Biochemist: The starting design is a 114-residue nanobody against 1-acyl-sn-glycerol-3-phosphate acyltransferase from Prochlorococcus.

Target sequence: MKHDIFQKLIYQLVSKLFVLPIYKFVFKGQLIGRENIPQKDSFIMVSNHGSLFDPPLLGHALGRNISFMAKAELFKIPFLGFVIKACGAYPVKRGIADKNTIRTACNKLSNNNCIGIFIDGTRQKNGRVNKPKQGAALLAFKNQKLLLPVAIVNSHRLIKFKFCIPFFSKIVIKVGKPVQPPQKSSRDDLNSVTMLLQDNINNLIG

Starting nanobody: QVQLVESGGGLVQVGGSLRLSCVVSGSILDLYDIGWYRQAPGKRREMVADIFIGFPIDYAGSVKGRFTISRDNAKKTSYLQMNNVKPEDTGVYYCRLEAGKDYWGQGTQVTVSS

Backbone model:
């Protein structure tokens, strides 16, 4: 127990000393729509995905503890595994469509923890939402939690350029108005909310 | 104060049929994530049938094709239809509701006799 607390302190210190300076120095990021972020109740944050840095950037920028599902193999990569774990990510083997993944997310929401979902399930080359998945809508239905659409602008360009190149543009995070959970779990009802989230996120991107 | 009450258990002949019921009271919860589990004497509790919304209904391999789970949200009742029962189906049957946390019933005894 004391050993676990010491490990958590070390991870927090390394994250703040290493991860935060890199984001502040490299990304002069701007947050638009801070007033739309629920302050008290947990929510499901839903966003586009363009780079490996999206989870830590979103968690830090929104100022809420947001747990992300990440592929288990990403935790094996040095530095990256440490960074995503420090930002609240937890490993999943099959992504959001797996029953156990949904159950884990439901448990976090029932404990009033926020979760983050990349609606395409994978990174997208153009940084837009192209093939949205219904997992976020299903989780919102099951837990009757608000869906918070968030766009990360310019995240996909980090994949096209060298990862640590200091000349790239600032990252802008835009938070849209919360979307109500679907009241039914039919395929059409889940798809309707999923398409609304896609439209909201892509409109935020521009 | 959510309560789950199983009923319909008892003695049944090999090859016979039995229908178990689970009535959920004390809440307006829908039965979207409801399942049936069983515990044979000296064994661990095992899943028999499980409804988890968004996924196909899941059955234990030993009961697939013989048992059918259903639910009636209007009556707040889940059913387990047990057909062609075998001696190994003997045990205490529990219903389970997942609604933020796990809710379990007290169980109903099913005994399959030759």

How does it sit on the target?

Structural biologist: The structures are computer models, and the effects on binding are predicted from them rather than measured. Residues are numbered sequentially along each chain, not by an antibody scheme.

The binder covers a largely helical, positively charged patch. In its CDR2 loop, Phe52 lies against the target's Lys99, Ile102, Arg103 and Lys142, while Phe55 covers target Ala97, Asp98, Lys99 and Ile102. Acidic binder residues supply salt bridges: Asp33 to Lys142, Asp50 and Asp58 to Lys99, and Glu98 to Arg103. The binder's Tyr32 rests on target Phe141, and the backbone of its Ile53 and Gly100 hydrogen-bonds to target Lys142 and Ser110, respectively.

Biochemist: The first step is I53E/D58Q, both in CDR2. What happens?

Structural biologist: Predicted binding is much weaker. Binder Ile53 has its backbone bond to target Lys142, and Asp58 its salt bridge to Lys99, but the variant cannot be placed reliably, so its contacts are unknown. Either substitution could be responsible. The starting design remains the baseline, the best so far, on which the next step builds.

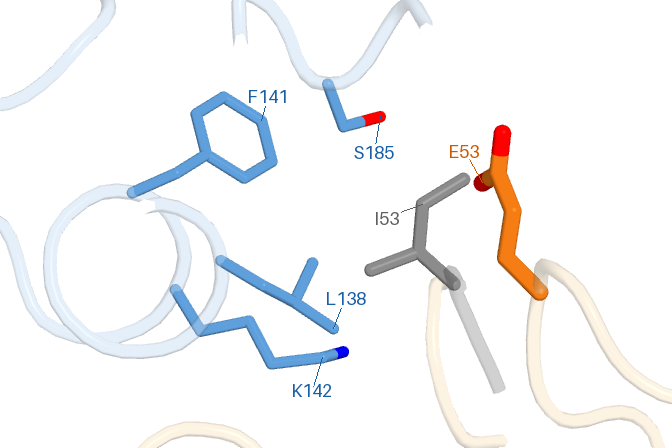
I53E near target Leu138, Phe141, Lys142 and Ser185, with the old side chain gray, the new one orange and target residues blue. Throughout, dashed lines are the polar contacts of just the one model drawn; the text goes by what most predictions agree on, which may be fewer bonds.

Biochemist: What about F52P?

Structural biologist: That is a large predicted loss. Proline removes the ring lying between target Lys99, Ile102, Arg103 and Lys142, and it also restricts the backbone. Both effects may matter, but there is no trustworthy model of the complex to separate them.

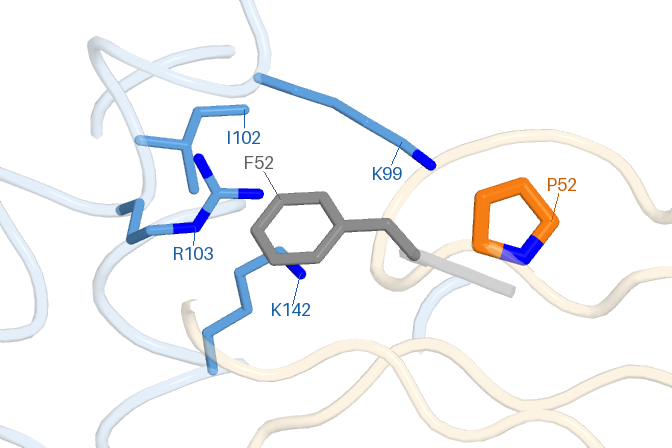
F52P beside target Lys99, Ile102, Arg103 and Lys142.

Biochemist: And I53M?

Structural biologist: Predicted affinity decreases sharply, and no clear binding geometry emerges. Ile53 bonds to target Lys142 through its backbone, which methionine could do too, so that contact doesn't explain the result. Perhaps a longer, unbranched side chain fits poorly here despite being hydrophobic.

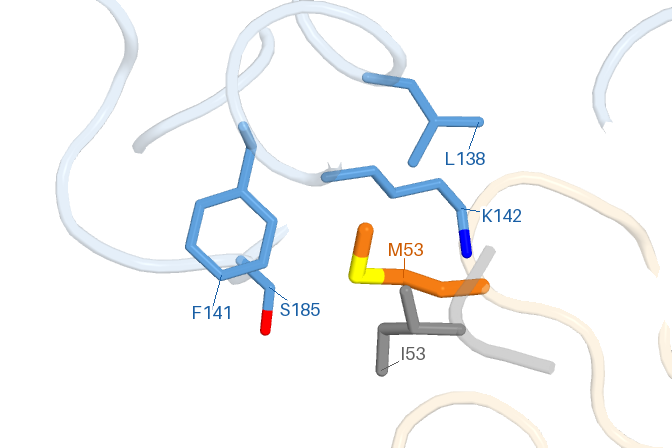
I53M with target Leu138, Phe141, Lys142 and Ser185.

Biochemist: How does F52L/D58M fare?

Structural biologist: It is expected to be a far weaker binder. Leucine offers less surface than Phe52 spreads over target Ile102 and its basic neighbours, and methionine cannot replace Asp58's salt bridge to target Lys99. The variant's placement is uncertain, and the two effects can't be disentangled.

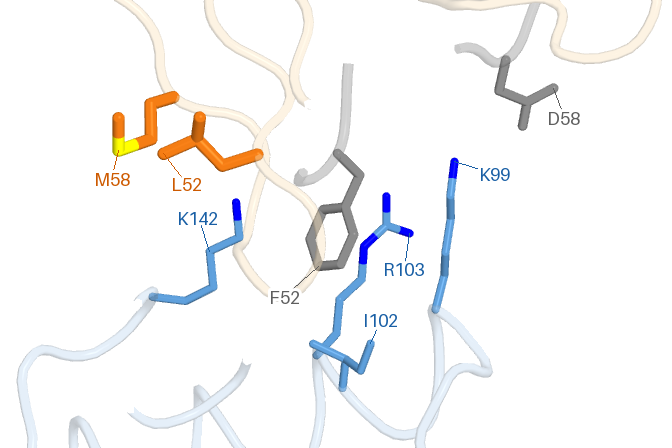
F52L/D58M with target Lys99, Ile102, Arg103 and Lys142.

Biochemist: What does I53V do?

Structural biologist: Predicted affinity increases. Val53 keeps the backbone hydrogen bond to target Lys142 and now also sits against target Phe141. Valine branches next to the backbone, like isoleucine, but is one carbon smaller, which may let the loop settle more snugly. I53V joins the baseline.

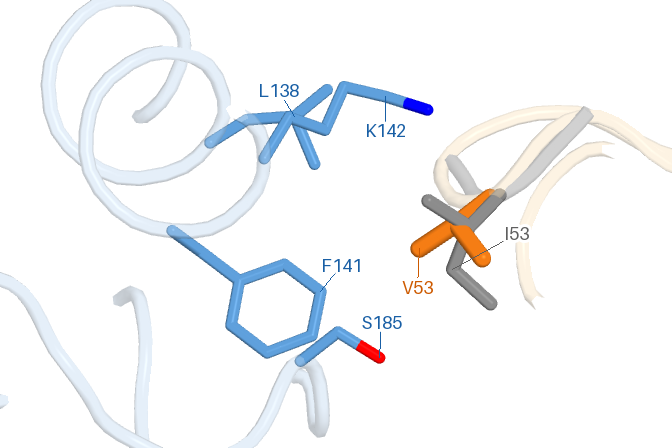
I53V with target Leu138, Phe141, Lys142 and Ser185.

Biochemist: And D58K on that baseline?

Structural biologist: Predicted binding is weaker. Asp58 forms a salt bridge with target Lys99, whereas Lys58 only grazes it, and the binder's Asp50 loses its own bridge to that lysine. Reversing one charge seems to upset the whole cluster, so Asp58 stays.

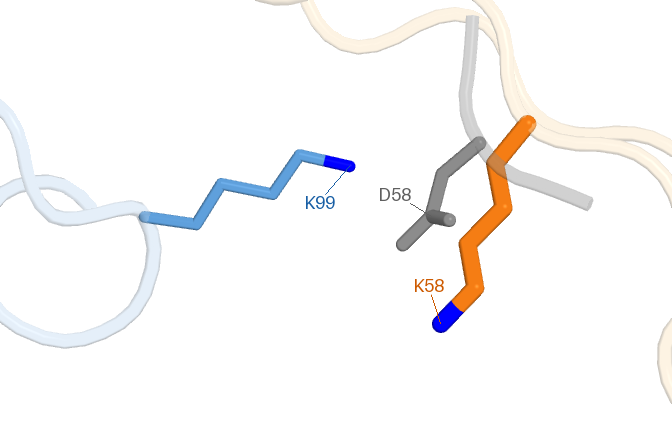
D58K beside target Lys99.

Biochemist: What comes of L31D, in CDR1?

Structural biologist: It gives a predicted gain. Leu31 has no consistent contact, but Asp31 lies against target Phe141 and hydrogen-bonds to target Ser185. Nearby contacts shift too: binder Leu29 now meets target Lys142 and Gln144, while binder Tyr32 leaves Phe141. A short hydrogen-bond acceptor suits a serine hydroxyl, though the benefit may also come from the rearrangement. The baseline now carries L31D/I53V.

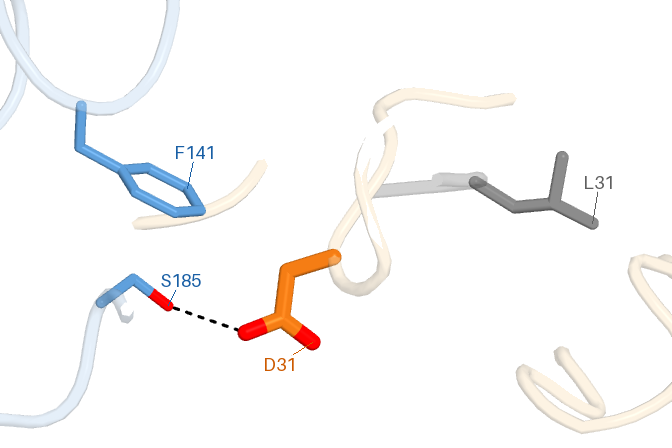
L31D near target Phe141 and Ser185, with the old binder laid onto the new pose.

Biochemist: How about F55L, in CDR2?

Structural biologist: That is expected to be a weaker binder. Leu55 still reaches target Ala97, Lys99 and Ile102, but loses the contact Phe55 makes with Asp98. The broad ring probably covers this target loop more fully, and the baseline keeps it.

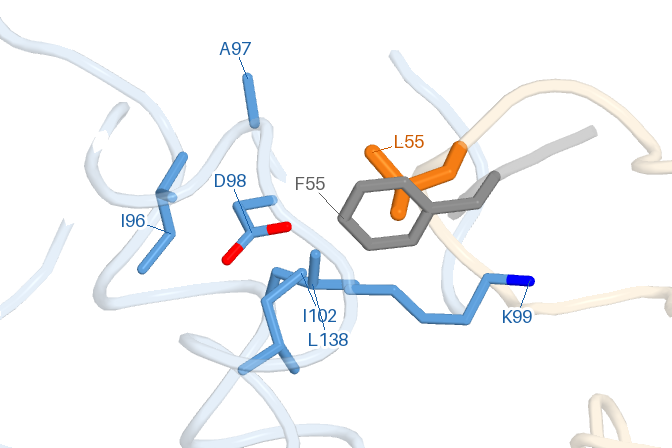
F55L with target Ile96, Ala97, Asp98, Lys99, Ile102 and Leu138.

Biochemist: The next step is D30S/R96K, in CDR1 and CDR3. What is the outcome?

Structural biologist: Predicted binding is stronger. Binder Asp30 has no stable contact, and Ser30 just brushes target Phe141 and Gln183. Binder Arg96 sits near the like-charged target Arg103, whereas Lys96, though still positive, makes no persistent contact with the target. Reduced repulsion is plausible, but neither substitution appears alone, so neither can take the credit. Both enter the baseline.

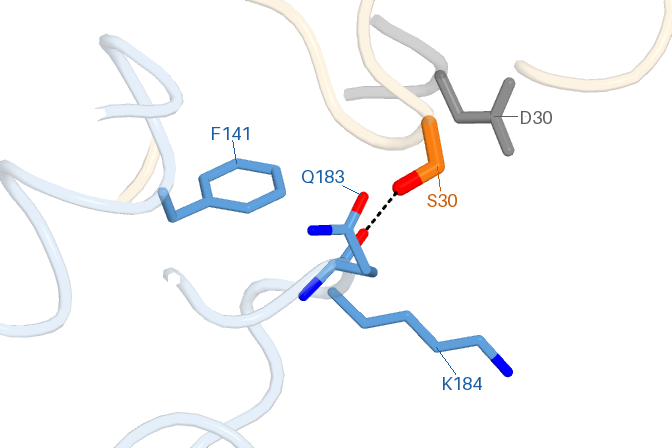
D30S near target Phe141, Gln183 and Lys184.

Biochemist: What about F52V/F55I?

Structural biologist: Predicted affinity decreases greatly. Val52 retains target Lys99 but loses Ile102, Arg103 and Lys142, and Ile55 retains Ala97 and Lys99 but loses Asp98 and Ile102. The backbone bonds from binder Val53 to target Lys142 and from Gly100 to Ser110 disappear as well. That suggests the rings together help seat the rest of the binder.

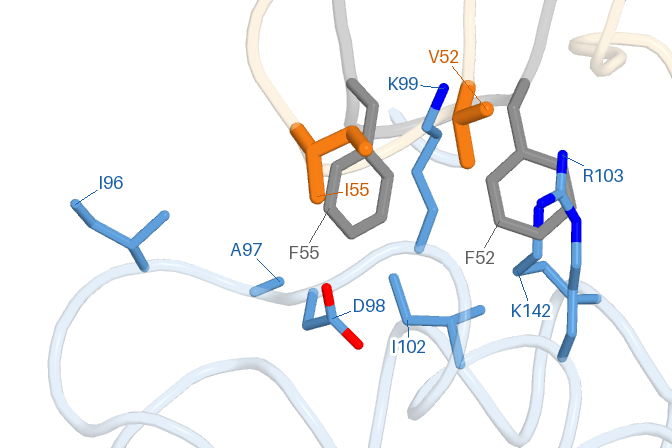
F52V/F55I with target residues including Ala97, Asp98, Lys99, Ile102, Arg103 and Lys142.

Biochemist: And K101R, in CDR3?

Structural biologist: Predicted binding is essentially unchanged. Neither lysine nor arginine at this binder position engages the target consistently, and the charge is the same. The baseline keeps Lys101.

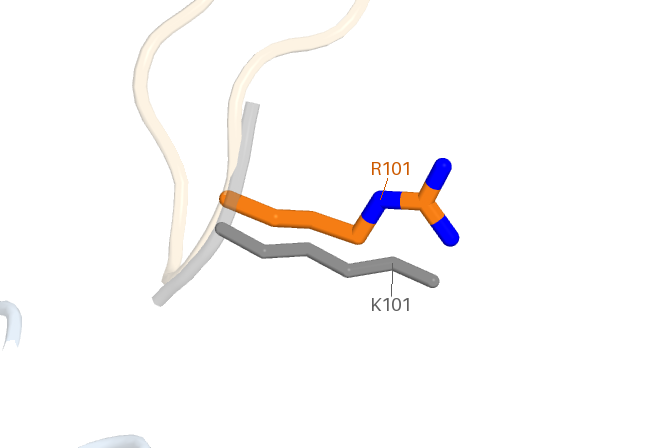
K101R, with no target residue close enough to be drawn.

Biochemist: What happens with P56Y, in CDR2?

Structural biologist: There is a large predicted loss. Binder Pro56 only skims target Lys99, and the tyrosine variant has no dependable placement, so the contacts don't account for it. Proline may hold the turn that presents the neighbouring Phe55, or tyrosine may be too bulky for the loop.

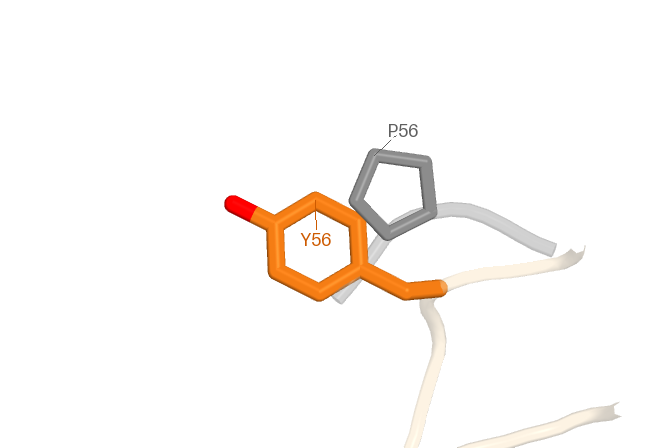
P56Y, with the variant laid onto the earlier design's pose and no target residue close enough to be drawn.

Biochemist: How does F52E do?

Structural biologist: It is expected to be a much weaker binder. Glu52 touches target Lys99 and even forms a salt bridge with Lys142, but the ring's packing against Ile102 and Arg103 is gone. Lysine and arginine have hydrocarbon stems as well as charged tips, and covering those stems and Ile102 appears to be worth more here than another charge pair.

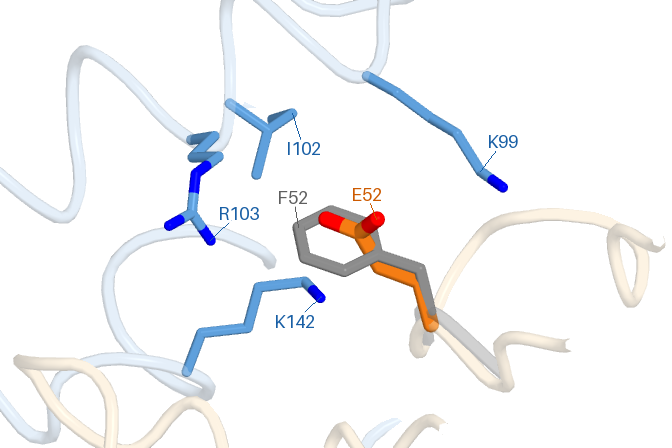
F52E beside target Lys99, Ile102, Arg103 and Lys142.

Biochemist: And D31T/D33N, in CDR1?

Structural biologist: Predicted binding is far weaker. In the baseline, Asp31 meets target Phe141 and Ser185, and Asp33 pairs with target Lys142. The replacements can still form hydrogen bonds, but both are neutral, which may be costly beside a basic surface. The modelling leaves the new contacts unresolved, and neither substitution can be singled out.

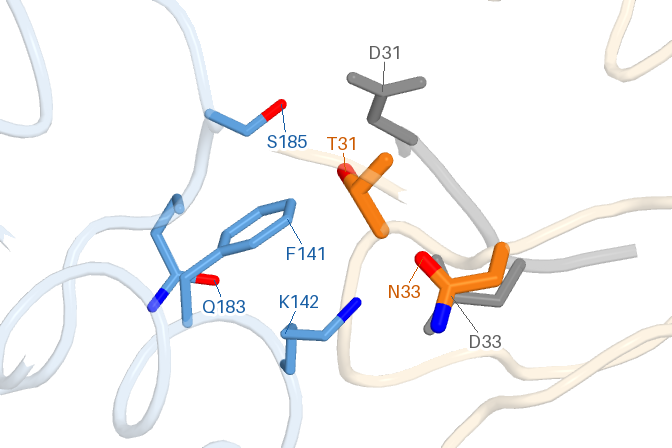
D31T/D33N with target Phe141, Lys142, Gln183 and Ser185.

Biochemist: What does F52H/D58R give?

Structural biologist: Predicted affinity decreases steeply, with no reliable bound arrangement. Histidine is smaller and more polar than the Phe52 ring lying on target Ile102, and arginine puts a positive charge where Asp58 pairs with target Lys99. Either could hurt, judging by the single substitutions at these positions.

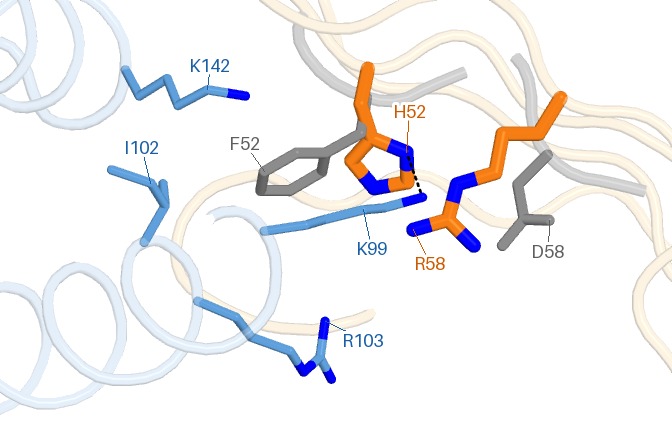
F52H/D58R with target Lys99, Ile102, Arg103 and Lys142.

Biochemist: What about V53D?

Structural biologist: It brings a large predicted loss. Asp53 keeps the backbone bond to target Lys142 and adds a hydrogen bond to target Ser185, so these contacts alone don't explain it. One possibility is that stripping water from a carboxylate near target Leu138 and Phe141 costs more than the new bond returns.

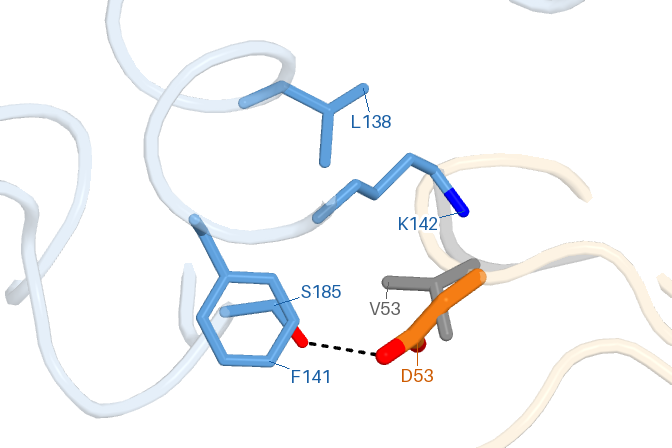
V53D with target Leu138, Phe141, Lys142 and Ser185.

Biochemist: And D33N/D50S, across CDR1 and CDR2?

Structural biologist: Predicted binding is much weaker. Binder Asp33 bridges to target Lys142, and in this baseline Asp50 bridges to both Lys99 and Arg103. Neutral side chains cannot make those charge pairs, which is a likely cause, though the variant can't be positioned with confidence and each substitution's share is unknown. The baseline stands.

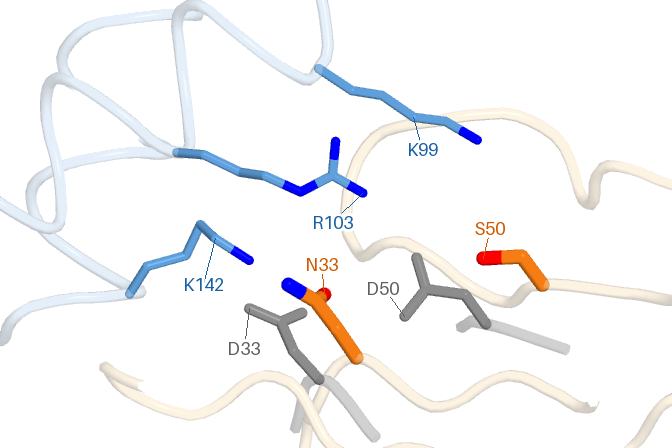
D33N/D50S with target Lys99, Arg103 and Lys142.

Biochemist: Which design comes out best overall?

Structural biologist: The one carrying D30S/L31D/I53V/R96K. It is expected to be a much stronger binder than the starting design, although its interface is modelled with only moderate confidence.

Final nanobody: QVQLVESGGGLVQVGGSLRLSCVVSGSILSDYDIGWYRQAPGKRREMVADIFVGFPIDYAGSVKGRFTISRDNAKKTSYLQMNNVKPEDTGVYYCKLEAGKDYWGQGTQVTVSS

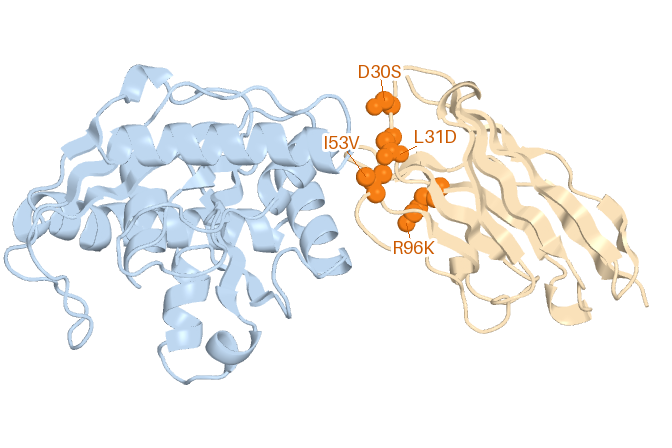
The whole final complex, with the target pale blue, the binder pale orange and side chains that differ from the start as orange spheres.

Biochemist: So what does this target want from a binder?

Structural biologist: The predictions favor an aromatic centre surrounded by acids. Phenylalanines at binder positions 52 and 55 cover target Ile102 and its neighbours. Around them, the binder's Asp33, Asp50, Asp58 and Glu98 pair with target Lys99, Arg103 and Lys142, although only Asp58 is varied alone and Glu98 is never varied.

At binder position 53 they favor small, branched, nonpolar valine, with its backbone bonded to target Lys142. At 31 they favor aspartate, reaching target Phe141 and Ser185, and at 56 proline over tyrosine. Binder Ser30 and Lys96 are favored as a pair, while 101 accepts lysine or arginine.

They argue against smaller or polar replacements for the rings, a positive charge at 58, a long or acidic side chain at 53, and neutralizing the interface aspartates. Even on this basic surface, an added acid is predicted to help where it replaces an idle side chain, as at 31, and to hurt where it replaces a well-fitted hydrophobic one, as at 52 and 53.